# Tuning a nanobody against a Pontibacter STAS/SEC14 protein

The starting design is a 124-residue nanobody that sits against a mostly helical patch of its target, a STAS/SEC14 domain-containing protein from Pontibacter. Every structure and outcome here is a model's prediction, plausible but untested by experiment.

Target sequence: MHLASQHNFQLQTVYEDEYLKVEIDEKQSFIYVEWYKHPSSDKFRQLFQKLAAITIDNKIEYWLSDARAIHYLEFSDQNWLLQTVAPLLKKSTLKKFARVTTKEGLALMDATRIYSGIEQQRDFEVKTKFELFISKEAALDWLYDGDYH

Starting nanobody: DVQLVESGGGLVHPGGSLRLSCAASGRTDSILVMGWFRQAPGKDREFVAAILLSDDSTYYADSVQGRFTISRDNDKNSVYLQMNSLKPEDTAVYYCAALGRGGLGLLGLLTVYWGRGTQVTVSS

Predicted starting complex, target first:
């Protein structure tokens, strides 16, 4: 437990626009995504594909997404993620994905539906664990719990 | 394992009112949020309203704000959607939903449970 709280990230910004900032720590195989505002469906899908490419190209194992600025994901975008994520995860080294949200974001149930739906798919080759948090500290503690050896 | 049973749907004239009910059974102590979604023909399912069971905070879609009210019983196993000033565009199948913990501990796997839906038709 206390080993997970001793993070010394050396983050470099690898992408930034009006919707998000993407930082990575290559040595720790860590990606940090901070969302600034909610994009349109088309832009969301484009940005997600960019994030997936960065994650695969840099062999990222731990993804922290600060999504407190994201609003409701339309059901069609939720379905798009459910159908798209499994092939991307098979190409990746991603072990854990943590999303930071708000109480309102939790109440919308969109992210929970996506993540539980991925875990209920019959493709057992995907081993990435997903979880939601209302604080960045809790998300970091979970990302490195048990894997920090 | 949460089961959700909706009731209260039906046909109503514009300007009328209807009250939907959703009863939860099973592992109800694991439920964090209960809410309502709807799906009109040819459209995506959309968020309507939700209530957090921890502090009774409520959230509404803009399209229903001021007309719909979500509430729950003292026993915490049922939620209600009071729908006032109904319009033809409120016509949809309404689904009860619950967000609950599936695992042990505070960071257990979260999941969404769905009811079967109840039809609401607003028509002259």
């Amino acid at each position: 437990m206390h080993l997970a709280s001793q993070h010394n990230f050396q983050l470099q910004t690898v992408y930034e626009d009006e919707y998000l900032k993407v930082e990575i720590d290559e040595k720790q195989s860590f990606i940090y995504v901070e969302w600034y505002k909610h994009p349109s469906s088309d832009k969301f899908r484009q940005l997600f594909q960019k994030l997936a490419a960065i994650t695969i190209d840099n062999k990222i194992e731990y993804w922290l997404s600060d999504a407190r600025a994201i609003h409701y994901l339309e059901f069609s975008d939720q379905n798009w993620l459910l159908q798209t994520v499994a092939p991307l995860l098979k190409k990746s080294t991603l072990k854990k994905f943590a999303r930071v949200t708000t109480k309102e974001g939790l109440a919308l149930m969109d992210a929970t539906r996506i993540y539980s739906g991925i875990e209920q798919q019959r493709d057992f080759e995907v081993k990435t664990k997903f979880e939601l948090f209302i604080s960045k500290e809790a998300a970091l503690d979970w990302l490195y719990d048990g894997d920090y050896h | 394992d949460v089961q959700l049973v909706e009731s209260g749907g039906g046909l109503v004239h514009p300007g009328g009112s209807l009250r939907l009910s959703c009863a939860a059974s099973g592992r109800t102590d694991s439920i964090l949020v209960m809410g309502w979604f709807r799906q009109a023909p040819g459209k995506d399912r959309e968020f309507v309203a939700a209530i957090l069971l921890s502090d009774d905070s409520t959230y509404y879609a803009d399209s229903v704000q001021g007309r719909f009210t979500i509430s729950r019983d003292n026993d915490k196993n049922s939620v209600y959607l009071q729908m006032n000033s109904l319009k033809p565009e409120d016509t949809a199948v309404y689904y009860c939903a619950a967000l609950g913990r599936g695992g042990l501990g505070l960071l257990g796997l979260l999941t969404v449970y769905w009811g079967r839906g109840t039809q609401v038709t607003v028509s002259s």

Residues are numbered sequentially along each chain, with no antibody numbering scheme.

The interface centres on the target's Met109, which is surrounded by the nanobody's Val33, Phe37, Ala97, Leu99 and Val112. Of the three binding loops, CDR1 and CDR2 meet around target Ala107, while CDR3 reaches along the helix carrying Thr112, Ser116 and Glu119. The nanobody's framework also takes part, covering target Tyr72, Phe75 and Ser76.

Each candidate mutates the baseline, the best nanobody so far, and is compared with it.

## 1. L52Q and Y59N

Q: In CDR2, Leu52 rests against target Lys103 and Ala107, and Tyr59 against target Glu104 and Ala107. How do L52Q and Y59N affect the thermodynamic favourability of binding?

A: It is predicted to drop sharply, and the model finds no convincing placement for the nanobody. Two polar amides probably cover Ala107 poorly compared with a leucine and an aromatic ring, though neither mutation can be blamed alone.

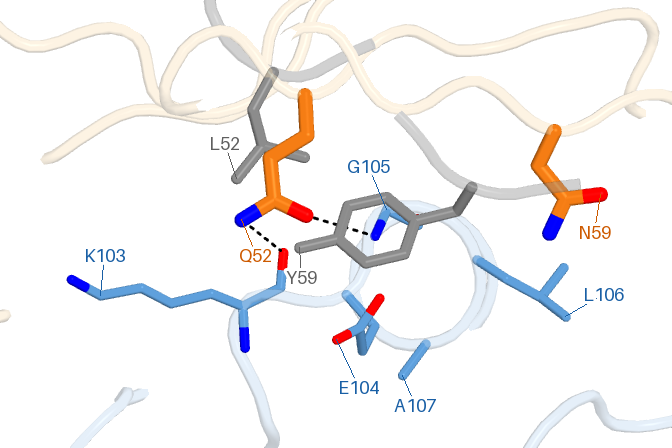
L52Q and Y59N beside target Lys103, Glu104 and Ala107, with old side chains in gray, new ones in orange and target residues in blue. Dashes in these pictures mark polar contacts in a single prediction; the text goes by what most predictions agree on, which may be fewer bonds.

## 2. A97I and L99I

Q: In CDR3, Ala97 touches target Met109, and Leu99 touches target Leu106, Met109 and Thr112. What verdict would you give A97I with L99I?

A: Strongly unfavourable; predicted binding falls a long way. No reliable bound arrangement emerges. Both positions stay hydrophobic, so shape is the likely problem: added bulk at 97, branching nearer the backbone at 99, or both.

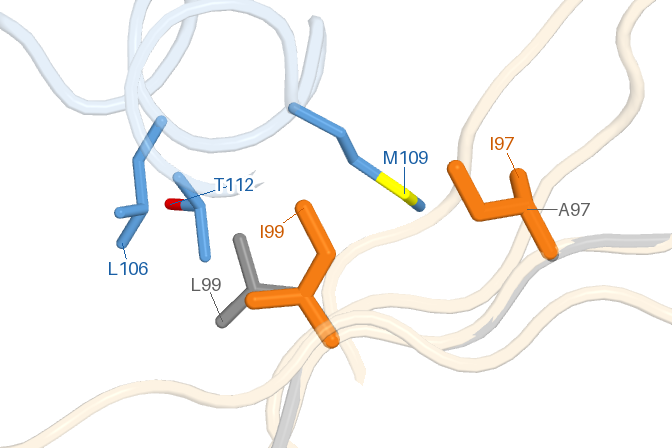
A97I and L99I laid onto the earlier design's pose, with target Leu106, Met109 and Thr112.

## 3. L110R

Q: Leu110 in CDR3 leans on target Leu132. Does the L110R variant outperform the baseline at binding?

A: Yes, it is predicted to, and L110R joins the baseline. Arg110 trades the hydrophobic contact for a hydrogen bond from its backbone to target Ser116. That bond needs no arginine side chain, so the benefit may come from the loop settling differently.

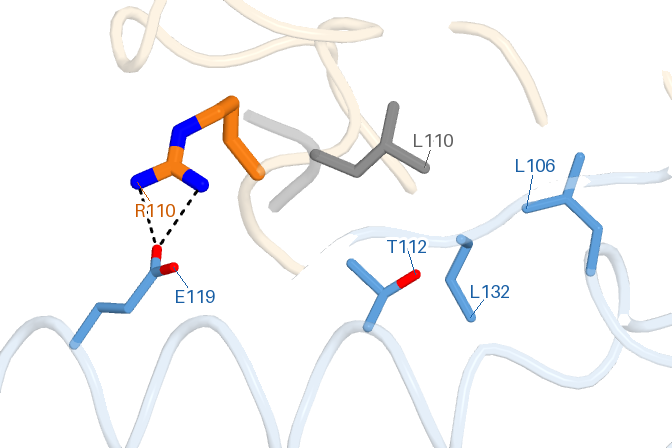
L110R with target Leu106, Thr112, Glu119 and Leu132.

## 4. A98G and L104Q

Q: In CDR3, Ala98 only grazes target Met109, and Leu104 has no consistent contact with the target. How do A98G and L104Q affect the favourability of binding?

A: It is essentially unaffected in the model, and the baseline stays. Gly98 still grazes Met109, and Gln104 finds no lasting partner. There was probably little direct contact to lose.

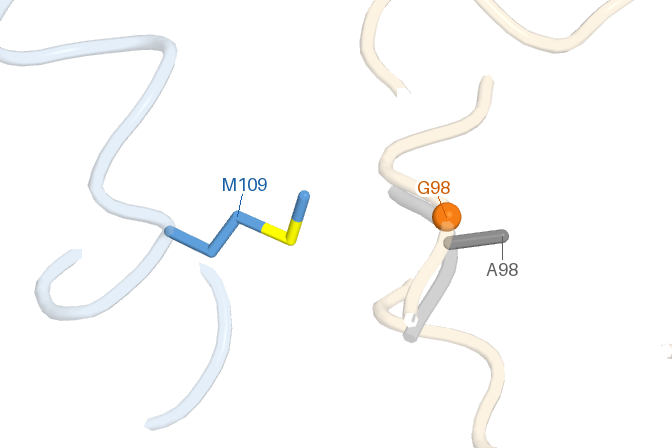
A98G beside target Met109.

## 5. R110S and T111Y

Q: The backbone of Arg110 bonds to target Ser116, while its CDR3 neighbour Thr111 brushes target Thr112, Ser116 and Gln120. What is the verdict on R110S with T111Y?

A: Neutral; predicted binding is flat, and neither mutation is kept. Tyr111 lies against Ser116 and Gln120, but Ser110 loses the hydrogen bond and only skims Thr112 and Ser116. A gain at one position may offset a loss at the other.

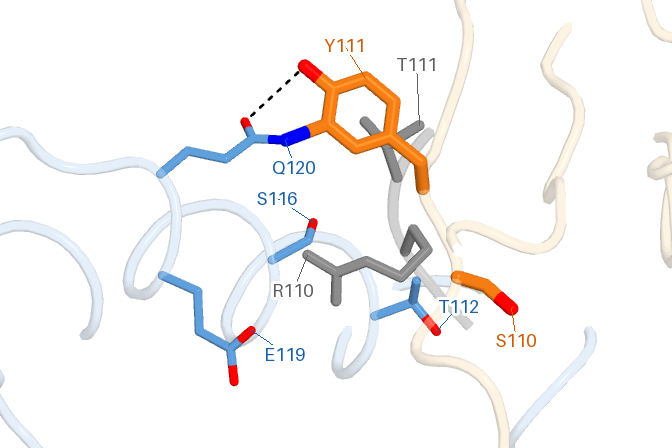
R110S and T111Y with target Thr112, Ser116, Glu119 and Gln120.

## 6. Y59H

Q: Tyr59 in CDR2 covers target Glu104 and Ala107. Does the Y59H variant outperform the baseline?

A: No, it is predicted to underperform, so tyrosine stays. His59 touches the same two residues, which leaves the loss without an obvious cause. Its smaller, more polar ring may cover them less well, in keeping with the candidate that carried asparagine here.

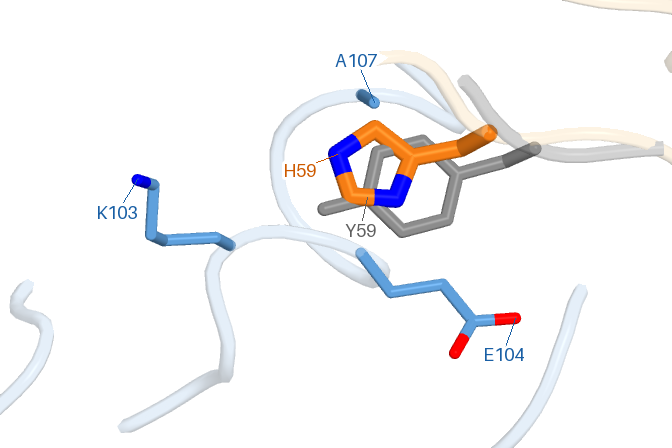
Y59H with target Lys103, Glu104 and Ala107.

## 7. A98V

Q: Ala98, near the start of CDR3, makes only glancing contact with target Met109. How does A98V affect the thermodynamic favourability of binding?

A: It goes up in the model, and A98V joins L110R in the baseline. Val98 touches Met109 just as lightly, so the contacts do not explain the gain. Valine favours an extended backbone and might steady the base of the loop, although flexible glycine had no evident cost when paired with L104Q.

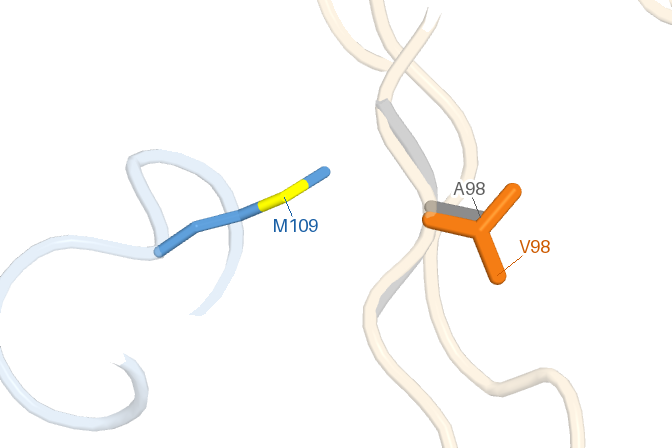
A98V beside target Met109.

## 8. R110L

Q: In the current baseline, Arg110 forms a salt bridge with target Glu131. What verdict would you give R110L, which restores the original residue?

A: Unfavourable; predicted binding goes down, and arginine stays. Leu110 makes only faint contact with target Leu106, Thr112, Ser116, Glu131 and Leu132. It appears to give up the charge pair without finding firm packing in return. Arginine has now beaten leucine in two backgrounds.

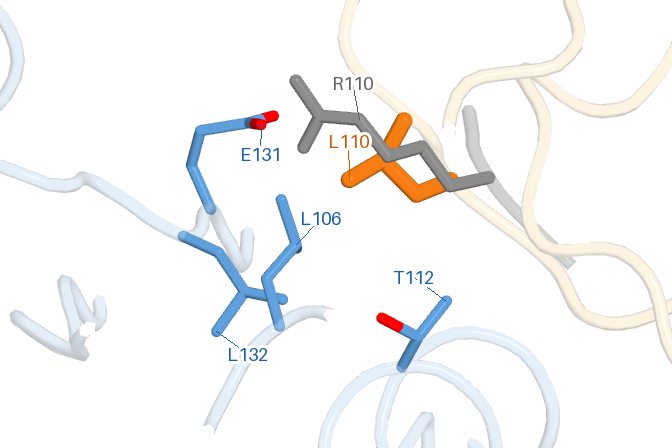
R110L with target Leu106, Thr112, Glu131 and Leu132.

## 9. L52W and L109K

Q: Leu52 in CDR2 touches target Lys103 and Ala107, and Leu109 in CDR3 lies against target Glu119. Does a variant with L52W and L109K outperform the baseline?

A: Yes, its predicted binding is better, and both mutations are carried forward. Trp52 keeps the old contacts, reaches target Leu106 and hydrogen-bonds to the backbone of Lys103. Lys109 forms a salt bridge with Glu119. Elsewhere on the nanobody, Ser57 gains a hydrogen bond to target Lys103, and Thr111 loses one to target Ser116.

Both changes make chemical sense: tryptophan offers a broad surface with a hydrogen-bond donor, and lysine complements an acid. Because they arrive together, their shares of the gain are unknown.

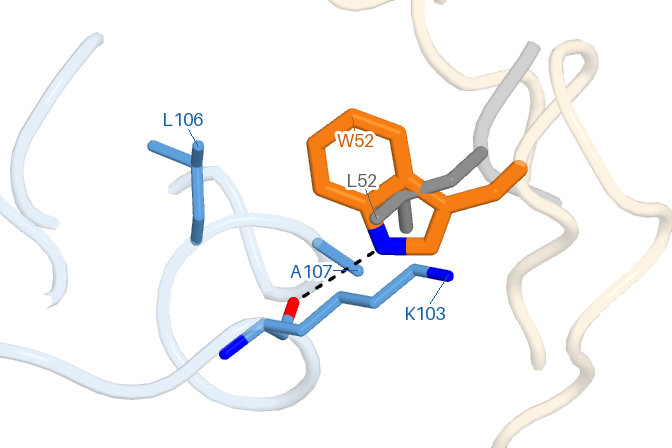
L52W with target Lys103, Leu106 and Ala107.

## 10. V98P

Q: The nanobody's Val98 just reaches target Met109. How does V98P affect the favourability of binding?

A: It is predicted to fall steeply, and valine stays. The model cannot place this nanobody with confidence. Unlike glycine, alanine and valine, proline lacks a backbone NH and locks a backbone angle, so it probably distorts the strand that holds nanobody Ala97 and Leu99 against Met109.

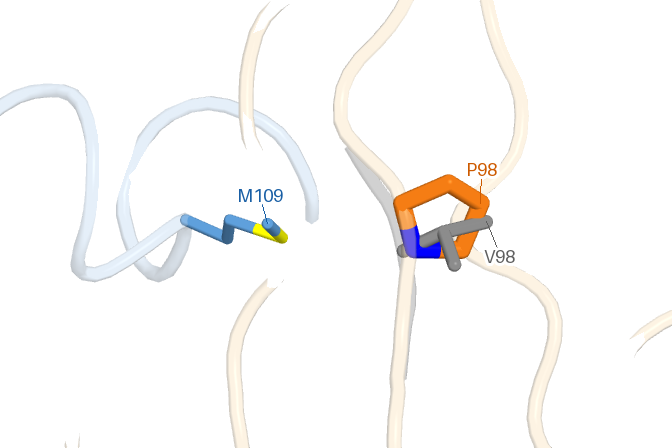
V98P beside target Met109.

## 11. V112A

Q: Val112 in CDR3 nestles against target Met109, Thr112 and Arg113. What is the verdict on V112A?

A: Strongly unfavourable; computed binding goes far down. Ala112 retains only the Met109 contact, and the nanobody's Trp52 and Tyr59 both lose their packing against target Ala107. Those losses in another loop suggest that valine helps seat the whole nanobody.

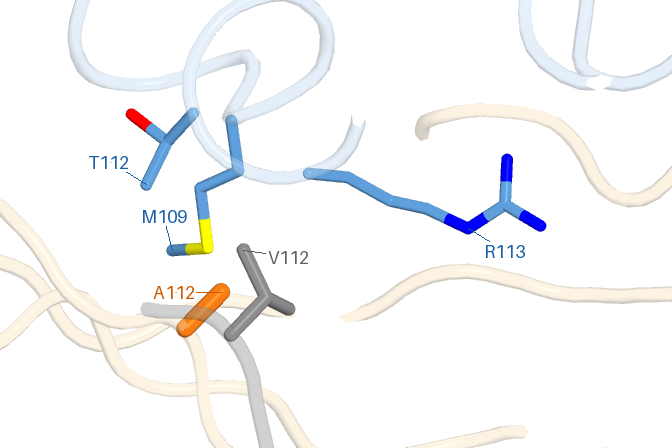
V112A with target Met109, Thr112 and Arg113.

## 12. K109H

Q: Lys109 in CDR3 makes a salt bridge with target Glu119. Does the K109H variant outperform the baseline?

A: No, they are predicted to perform alike, and lysine stays. His109 has no salt bridge and only brushes target Glu119, Phe130 and Glu131. The charge pair may therefore be worth little, as is common when water competes for both partners.

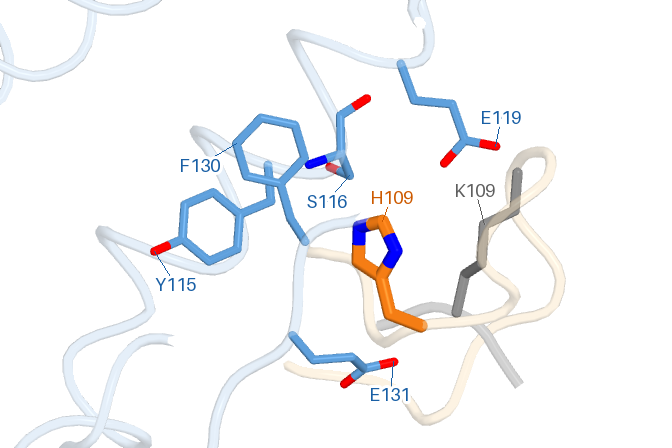
K109H with target Glu119, Phe130 and Glu131.

## 13. V112L

Q: The nanobody's Val112 meets target Met109, Thr112 and Arg113. How does V112L, which adds one carbon, affect the favourability of binding?

A: It is predicted to go down, so the baseline holds. Leu112 keeps Met109 and Arg113 but loses target Thr112. Leucine branches farther from the backbone and probably cannot fill the space as valine does.

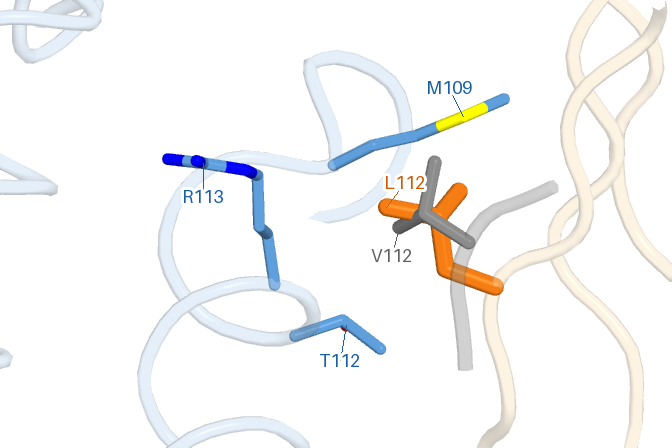
V112L with target Met109, Thr112 and Arg113.

## 14. V112M

Q: V112M puts a flexible, unbranched chain where valine touches that same target trio of Met109, Thr112 and Arg113. What verdict would you give it?

A: Strongly unfavourable; expected binding drops substantially. Met112 also keeps Met109 and Arg113 while missing target Thr112, and framework Asp44 loses its packing against target Ser76. Alanine, leucine and methionine all lose the threonine contact, suggesting that the site needs valine's compact, branched shape.

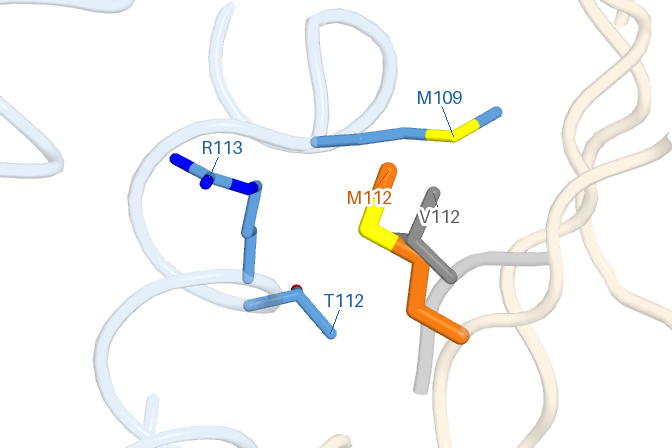
V112M with target Met109, Thr112 and Arg113.

## 15. V33Y

Q: Val33 in CDR1 sits against target Ala107 and Met109. Does the V33Y variant outperform the baseline?

A: No, it is predicted to underperform by a wide margin. The model gives no trustworthy complex to inspect, but a tyrosine ring is probably too large for this central position.

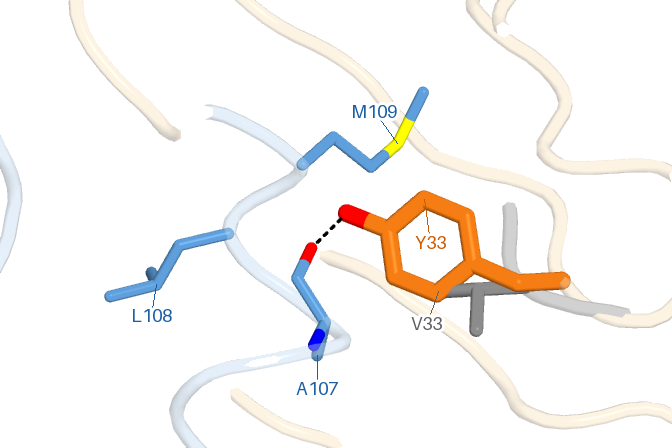
V33Y with target Ala107, Leu108 and Met109.

## The final design

The best design carries L52W, A98V, L109K and L110R. It is predicted to bind far better than the starting nanobody, and its interface is modelled with confidence.

Final nanobody: DVQLVESGGGLVHPGGSLRLSCAASGRTDSILVMGWFRQAPGKDREFVAAIWLSDDSTYYADSVQGRFTISRDNDKNSVYLQMNSLKPEDTAVYYCAVLGRGGLGLLGKRTVYWGRGTQVTVSS

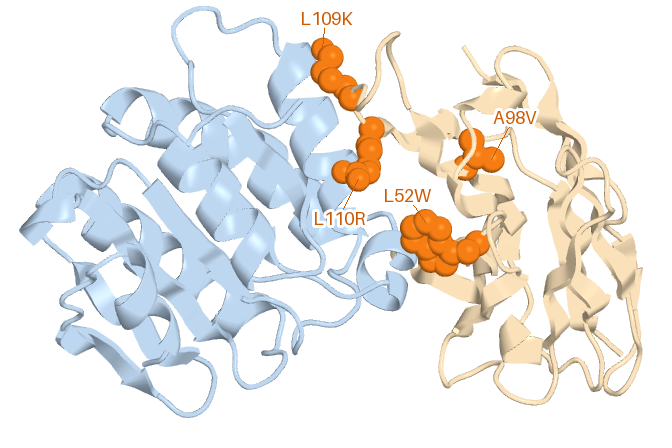
The final complex, with the target in pale blue, the nanobody in pale orange and the side chains that differ from the start as orange spheres.

## What this target wants from a binder

The predictions favour a closely fitted hydrophobic core around target Met109, built from nanobody Val33, Phe37, Ala97, Leu99 and Val112. The evidence is clearest at 112, where valine beats both smaller and larger side chains. Valine is also the best residue tried at 98, perhaps as support for the loop.

Over target Lys103 to Ala107, the predictions favour broad side chains in CDR2: Tyr59, and probably Trp52, which is tested only alongside Lys109. Nanobody Asp55 and Ser57 add polar contacts with target Lys103. The framework contacts with target Tyr72, Phe75 and Ser76 remain in the final design, but no mutation tests them.

Near the target's acidic Glu119 and Glu131, the model prefers arginine to leucine at nanobody position 110 and accepts either lysine or histidine at 109.

The predictions argue against a bulky ring at 33, paired isoleucines at 97 and 99, proline at 98, and smaller or more polar side chains over target Ala107. They favour preserving the fit of the core and exploring around its edges.